The starting design was a 122-residue nanobody, modelled against a CXXX repeat peptide modification system protein from Bacteroidales. Nothing was measured in a lab: the structures and the effect of each mutation were all computed. Residues are numbered sequentially along each chain, not by an antibody scheme.

Target sequence: MATKRIVGQVLPEERDEIQQLFERRNGLNELARIVTADNIELYEKLVKDLGETGTRFHQWWERMEQKYQWEGCDDSSWEINFNTCDIYLVGGQCDGCGA

Starting design: QVQLQESGGGLVQPGGSLRLSCAASGFTLNDYFNYWVRQAPGEGREWVSVITPEGGHTYYADSVKGRFTIARDNVKNTLYLLMDSLKSDDTAVYYCAALSLEPSTSPRWGHWGQGTQVTVSS

Predicted structure:
Amino acid sequence: MATKRIVGQVLPEERDEIQQLFERRNGLNELARIVTADNIELYEKLVKDLGETGTRFHQWWERMEQKYQWEGCDDSSWEINFNTCDIYLVGGQCDGCGA
Amino acid sequence: QVQLQESGGGLVQPGGSLRLSCAASGFTLNDYFNYWVRQAPGEGREWVSVITPEGGHTYYADSVKGRFTIARDNVKNTLYLLMDSLKSDDTAVYYCAALSLEPSTSPRWGHWGQGTQVTVSS
């Protein structure tokens, strides 16, 4: 059973950014179910958008971690509550990430 | 343990060539979209190339078309980026990523490496 506790919070505009990326990911996943690689032009746009969205998604977490320097460790992860902007540490029992 | 580990970066002169590797463990690259992305100093991260699951269709950013080649070795579970005709504008940290289209409620997405530095010095 994973443990979960609040370790920080982000600003509303920061929450808005990741929430929009989350929603865009879901839309791209739906589009990918109906677009085939036979439609080369459309599929190229799809994979470009997918890569850009995935990049921004990952970078958001990197920027927030660098800015706020939340407690964490190697076998845990951070999650966000979109309604409260709270950041949770999930899993892991270590008292911090390496230095 | 799920991991992506890049290697092969280094210092190279303009016009030179380099091959980057990205070894995956804990999952099968062939089931994911596999990307190379890069981040130049002081800039945002931009995608460079992608190879699709299974059929292996490849796509490239306009800035690297004709110079870079993405490839996947499913036996070694390793992604490659072959870079030719390198320019100073190619200087960046290069990251590999594996993205899934499986539905998810997680606020995390994909597997990402730690990056390898490529420096094109003139």

The binder's Phe33 and Tyr35 in CDR1 and Val50 and Tyr59 in CDR2 gathered around the target helix bearing Tyr43, Val47 and Leu50. Its framework residues Arg45 and Lys65 formed salt bridges with target Glu62 and Glu44, respectively. CDR3 reached from target Arg25 across Trp61 to a strand containing Trp78 and Ile80. Each round mutated the best design so far, called the parent sequence, and only predicted improvements were carried forward.

In round 1, the variant with valine 50 to isoleucine and tryptophan 109 to serine was predicted to engage the target less strongly than the starting design. Binder Ile50 still touched target Val47, but Ser109 in CDR3 replaced broad packing against target Arg25, Leu50, Thr53, Gly54 and Phe57 with a hydrogen bond to Arg25. The pose shifted, and binder Tyr35 lost its hydrogen bonds to the helix. Removing the large ring was a plausible cause, though the mutations were not separated.

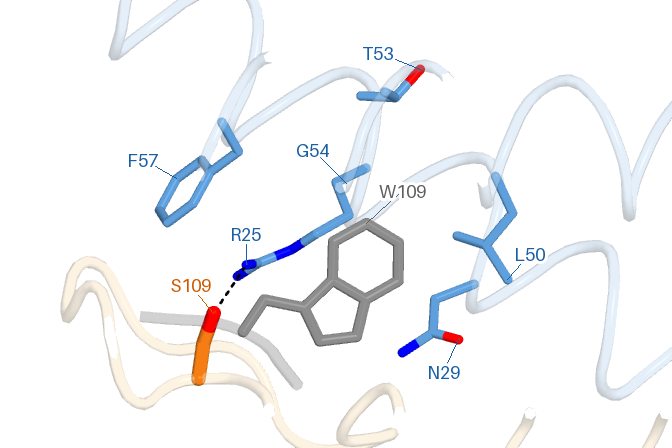
Tryptophan 109 to serine, with the old side chain in gray, the new one in orange and target residues including Arg25, Leu50 and Phe57 in blue. Only one of the repeated predictions is pictured each time, with dashes for its possible hydrogen bonds; the description keeps to bonds found in a majority of the models.

Following proline 107 to asparagine in round 2, the complex showed improved predicted binding. Proline in this CDR3 position had rested against target Trp61, Glu79 and Ile80. Asparagine hydrogen-bonded to the backbone of target Trp78 through both its side chain and its own backbone, while binder Thr105 and Ser106 gained bonds to the same strand. Unlike proline, asparagine can donate hydrogen bonds, which probably suited the strand's exposed edge. This became the parent sequence.

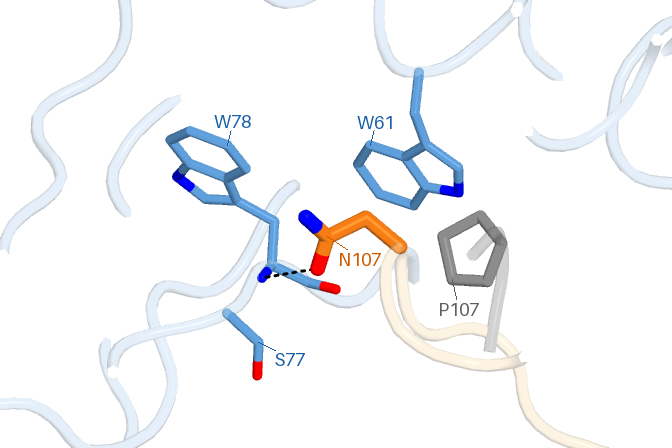
Proline 107 to asparagine beside target Trp61, Ser77 and Trp78, with the old binder laid onto the new pose.

Introduced together in round 3, leucine 99 to tyrosine, leucine 101 to phenylalanine and arginine 108 to glutamate were a predicted setback. Of these CDR3 residues, Tyr99 gained a hydrogen bond to the backbone of target Thr55, and Phe101 added contact with target Arg33. Glu108 lost arginine's bond to the backbone of target Ser76. The added bulk or a negative charge near target Asp75 may have outweighed the gains.

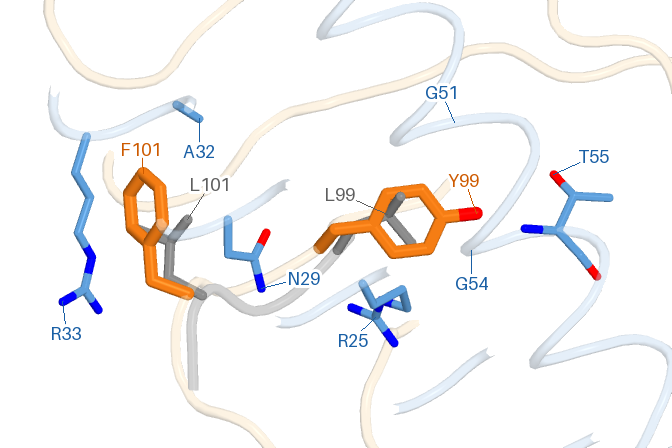
Leucine 99 to tyrosine and leucine 101 to phenylalanine, with target Asn29, Arg33, Gly54 and Thr55.

Round 4 combined glycine 55 to aspartate, leucine 99 to isoleucine and asparagine 107 to proline, and was computed to be worse than the parent sequence. Binder position 55 had no lasting contact with the target, and position 99 only grazed it, before and after. Pro107 still lay against target Trp61 and Trp78 but gave up the hydrogen bonds to Trp78, the likeliest source of the decline.

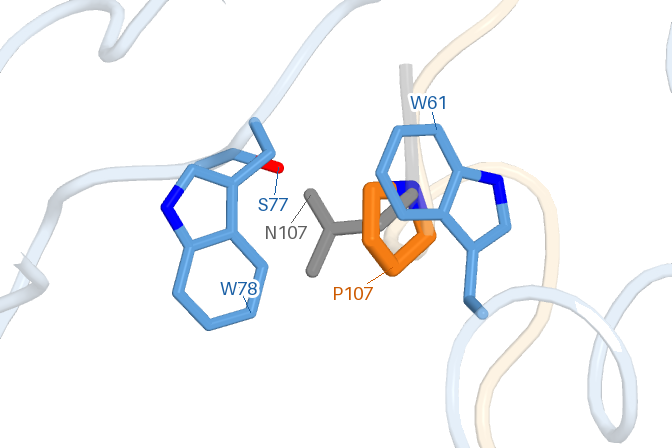
Asparagine 107 to proline, with target Trp61, Ser77 and Trp78.

Threonine 52 to valine with arginine 108 to asparagine, in round 5, was modelled as a probable wash. Val52 in CDR2 settled against target Tyr43, which threonine had only brushed. Binder Asn108 kept contact with target Ser77 but lost the bond to Ser76. Either a small gain offset a small loss or neither mattered much, and the parent sequence stayed.

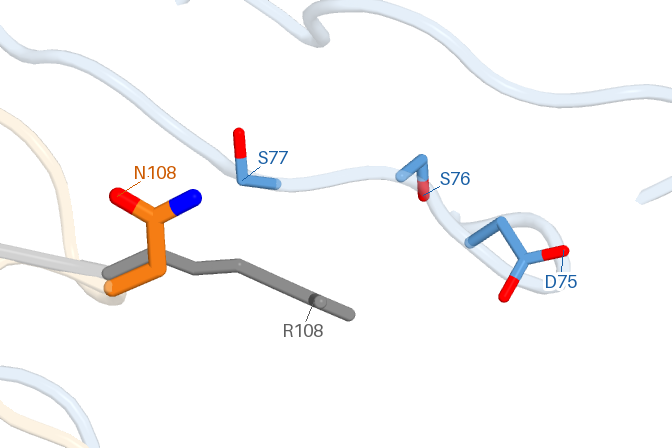
Arginine 108 to asparagine, with target Asp75, Ser76 and Ser77.

The phenylalanine 33 to threonine variant of round 6 was predicted to engage the target far less strongly than the parent sequence. The CDR1 ring had covered target Val47 and Leu50, whereas threonine made no lasting contact, apparently being too short to reach this hydrophobic patch. The salt bridge from binder Lys65 to target Glu44 also disappeared.

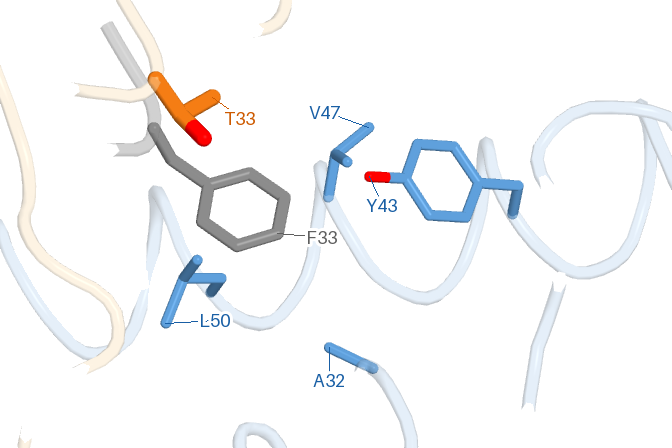
Phenylalanine 33 to threonine, with target Ala32, Tyr43, Val47 and Leu50.

After threonine 52 to serine and tryptophan 109 to tyrosine in round 7, the complex showed impaired predicted binding. Binder position 52 remained at the fringe of target Tyr43. Tyr109 preserved tryptophan's packing against target Arg25 and Phe57 and added a hydrogen bond to Arg25, while binder Tyr35 lost its packing against target Val47. These contacts did not clearly explain the decline, although it again accompanied a smaller residue at 109.

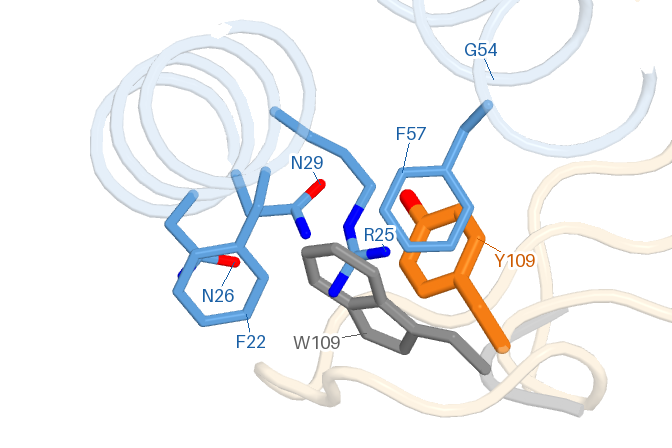
Tryptophan 109 to tyrosine, with target residues including Arg25, Gly54 and Phe57.

In round 8, glutamate 54 to glycine, glutamate 102 to lysine and asparagine 107 to proline were a setback for modelled binding. Binder positions 54 and 102 held no stable contact in either form. Pro107 again forfeited the bonds to target Trp78, and binder Thr105 let go of target Phe22, Ile80 and Phe82. Together with rounds 2 and 4, this suggested that proline fitted the strand less well than asparagine.

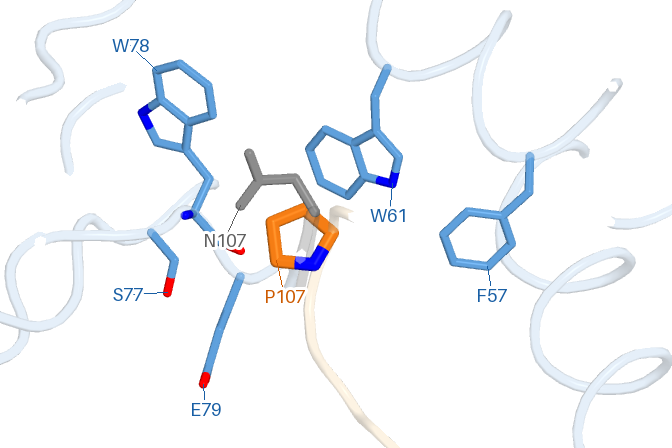
Asparagine 107 to proline, with target residues including Trp61, Trp78 and Glu79.

Round 9 changed tyrosine 59 to tryptophan, and the prediction was far worse than for the parent sequence. This CDR2 tyrosine had nestled against target Tyr43, Glu44 and Val47. Tryptophan touched Glu44 and Lys48 instead, and the binder's framework salt bridges to target Glu44 and Glu62 were lost. The larger ring probably could not fit the same site.

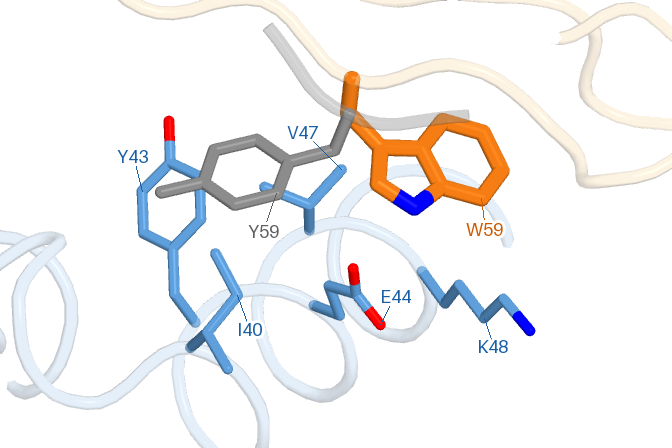
Tyrosine 59 to tryptophan, with target Tyr43, Glu44, Val47 and Lys48.

Phenylalanine 33 to tyrosine, in round 10, was a probable wash for predicted binding. The binder's ring still covered target Val47 and Leu50, and its new hydroxyl bonded to target Tyr43 without evident benefit, perhaps because it merely exchanged bonds with water for one with protein. Set beside round 6, this pointed to the ring as the important feature. The parent sequence kept phenylalanine.

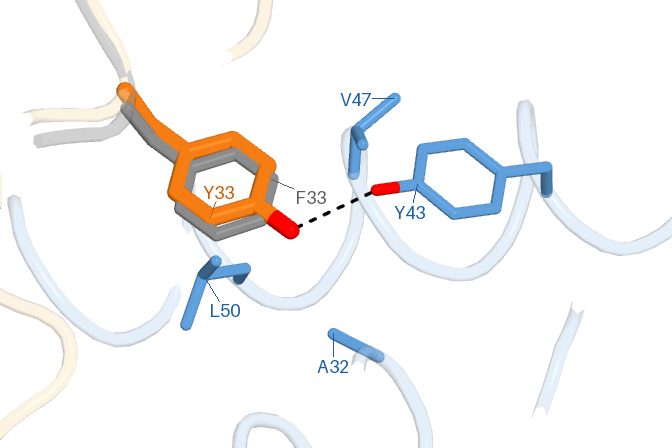
Phenylalanine 33 to tyrosine, with target Ala32, Tyr43, Val47 and Leu50.

The round 11 variant, with leucine 99 to isoleucine, serine 100 to proline and threonine 105 to isoleucine, was predicted to engage the target more strongly than the parent sequence. In CDR3, Ile105 kept threonine's contacts with target Phe22 and Phe82, added Glu79, and now bonded to Ile80 backbone to backbone. Binder Pro100 switched a backbone hydrogen bond from target Asn29 to Arg25, while Ile99 stayed peripheral. A more hydrophobic residue beside the target's rings and a stiffer loop could both have helped. All three mutations were carried forward.

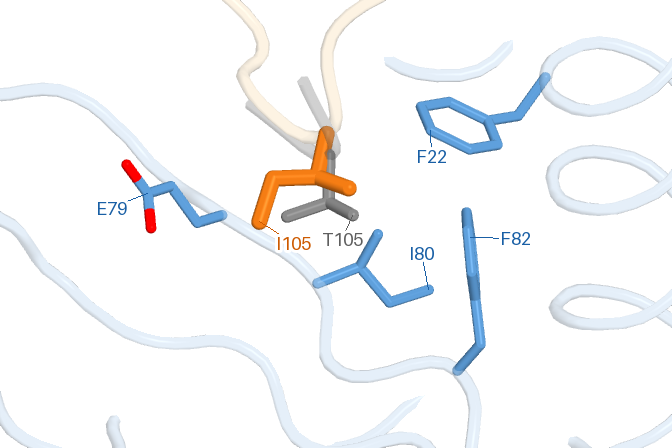
Threonine 105 to isoleucine, with target Phe22, Glu79, Ile80 and Phe82.

Following histidine 57 to tyrosine, leucine 101 to phenylalanine and glutamate 102 to glutamine in round 12, computed binding was impaired. Binder Tyr57 kept the contact with target Ala37, and Gln102 remained marginal. Phe101 touched target Asn29 and Ala32 but lost leucine's contact with target Leu50. Phenylalanine here had also featured in round 3, hinting that leucine fitted better, though neither round isolated it.

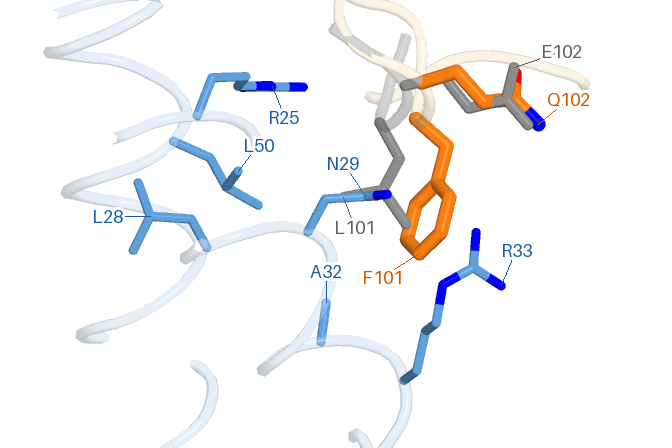
Leucine 101 to phenylalanine and glutamate 102 to glutamine, with target Asn29, Ala32, Arg33 and Leu50.

Introduced in round 13, isoleucine 105 to leucine and asparagine 107 to tyrosine were a large predicted setback. Binder Leu105 lost the bond to target Ile80 and the packing against Glu79 and Phe82. Binder Tyr107 leaned on target Trp61 and Trp78 without asparagine's hydrogen bonds. Releasing both holds on the strand at once probably accounted for the size of the drop.

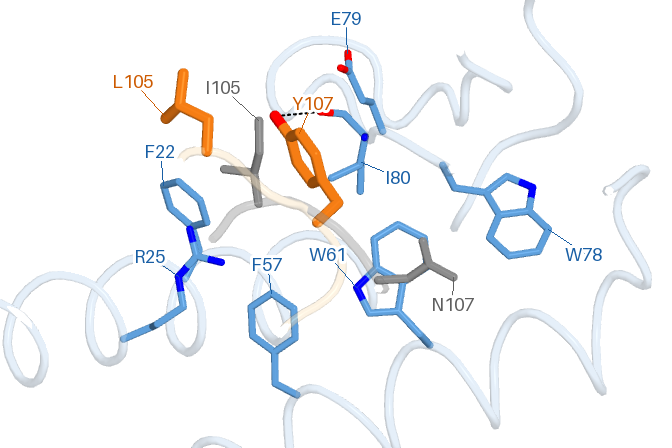
Isoleucine 105 to leucine and asparagine 107 to tyrosine near target Phe22, Trp61, Trp78 and Ile80, with the old binder laid onto the new pose.

Round 14, tyrosine 59 to asparagine, was computed to be far worse than the parent sequence. The smaller residue touched target Glu44 but no longer Tyr43 or Val47, and binder Lys65 lost its salt bridge. With both larger and smaller replacements faring badly, the site appeared to need tyrosine's particular size and shape.

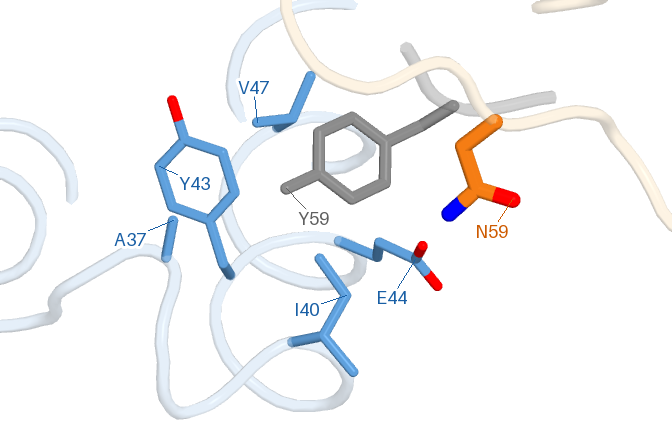
Tyrosine 59 to asparagine, with target residues including Tyr43, Glu44 and Val47.

Serine 104 to glycine with glycine 110 to aspartate, in round 15, was modelled as a probable improvement. Position 110 in CDR3 had made no lasting contact, but aspartate formed a salt bridge with target Arg25, which binder Trp109 ceased to rest against. Binder Gly104 skimmed target Phe22 and Phe57 as serine had. The charge pair was the most visible explanation, although glycine may also have eased the loop's turn. Both mutations entered the parent sequence.

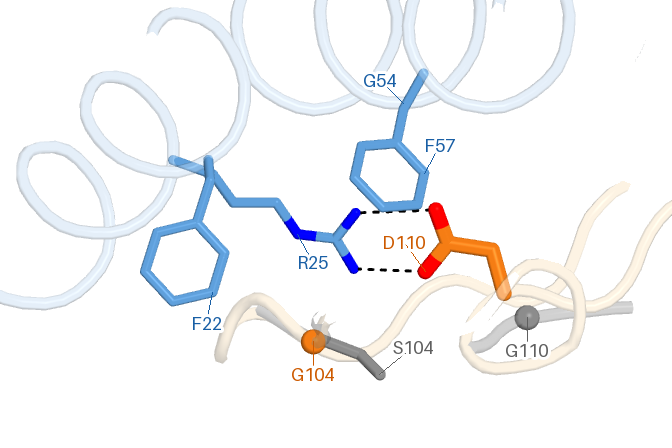
Serine 104 to glycine and glycine 110 to aspartate, with target Phe22, Arg25, Gly54 and Phe57.

The valine 50 to lysine variant of round 16 was predicted to engage the target far less strongly than the parent sequence. The CDR2 valine had sat against target Val47, but the mutant could not be placed reliably, so its contacts were unknown. Burying a long, charged side chain against a hydrophobic surface was a plausible cause.

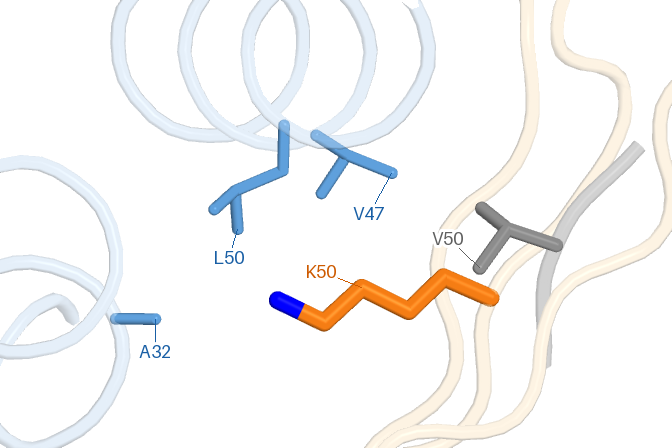
Valine 50 to lysine, with target Ala32, Val47 and Leu50.

After glycine 104 to leucine in round 17, the complex showed greatly impaired predicted binding. The new side chain made only glancing contacts around target Phe22 and Arg25, while binder Leu101 lost its packing against target Asn29 and Leu50. Since serine and glycine had both been accommodated, leucine's bulk may have distorted CDR3.

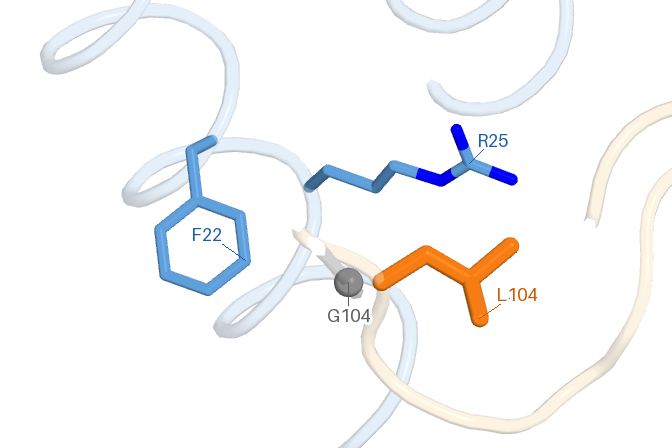
Glycine 104 to leucine, with target Phe22 and Arg25.

The best design overall came from round 15. It had a confidently modelled interface and was predicted to bind far better than the start. It carried leucine 99 to isoleucine, serine 100 to proline, serine 104 to glycine, threonine 105 to isoleucine, proline 107 to asparagine and glycine 110 to aspartate, all in CDR3.

Final design: QVQLQESGGGLVQPGGSLRLSCAASGFTLNDYFNYWVRQAPGEGREWVSVITPEGGHTYYADSVKGRFTIARDNVKNTLYLLMDSLKSDDTAVYYCAAIPLEPGISNRWDHWGQGTQVTVSS

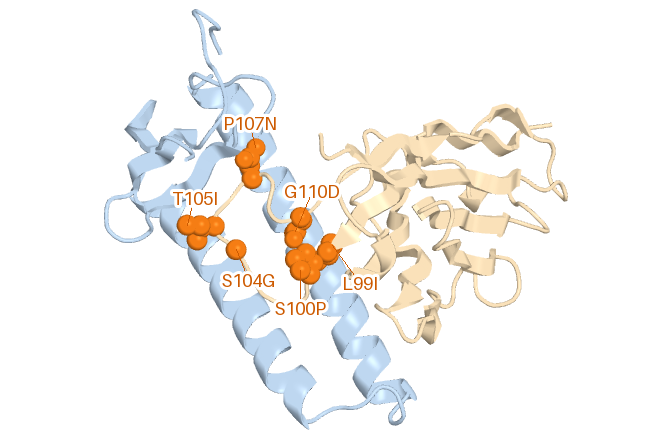
The whole final complex, with the target in pale blue, the binder in pale orange and the side chains that differ from the start as orange spheres.

Against the target's helical patch of Tyr43, Val47 and Leu50, the predictions favored a binder with phenylalanine or tyrosine at 33, tyrosine at 59 and a compact hydrophobic residue at 50, with binder Tyr35 bonding to the helix backbone. Along the target's strand, they favored hydrogen bonds to the backbone of Trp78 and Ile80, supplied by asparagine at 107 and by isoleucine at 105, whose side chain also met target Phe22 and Phe82. The preferred CDR3 further offered Pro100 and Asp110 to target Arg25, kept Leu101 and Trp109, and stayed small at 104. Of the accepted mutations, only asparagine 107 was shown to help on its own.

The predictions argued against removing the ring at binder position 33, resizing the residue at 59, and placing lysine at 50, bulk at 104 or proline at 107. On weaker evidence from combined mutations, they also disfavored phenylalanine at 101, smaller residues at 109, and leucine at 105 paired with tyrosine at 107.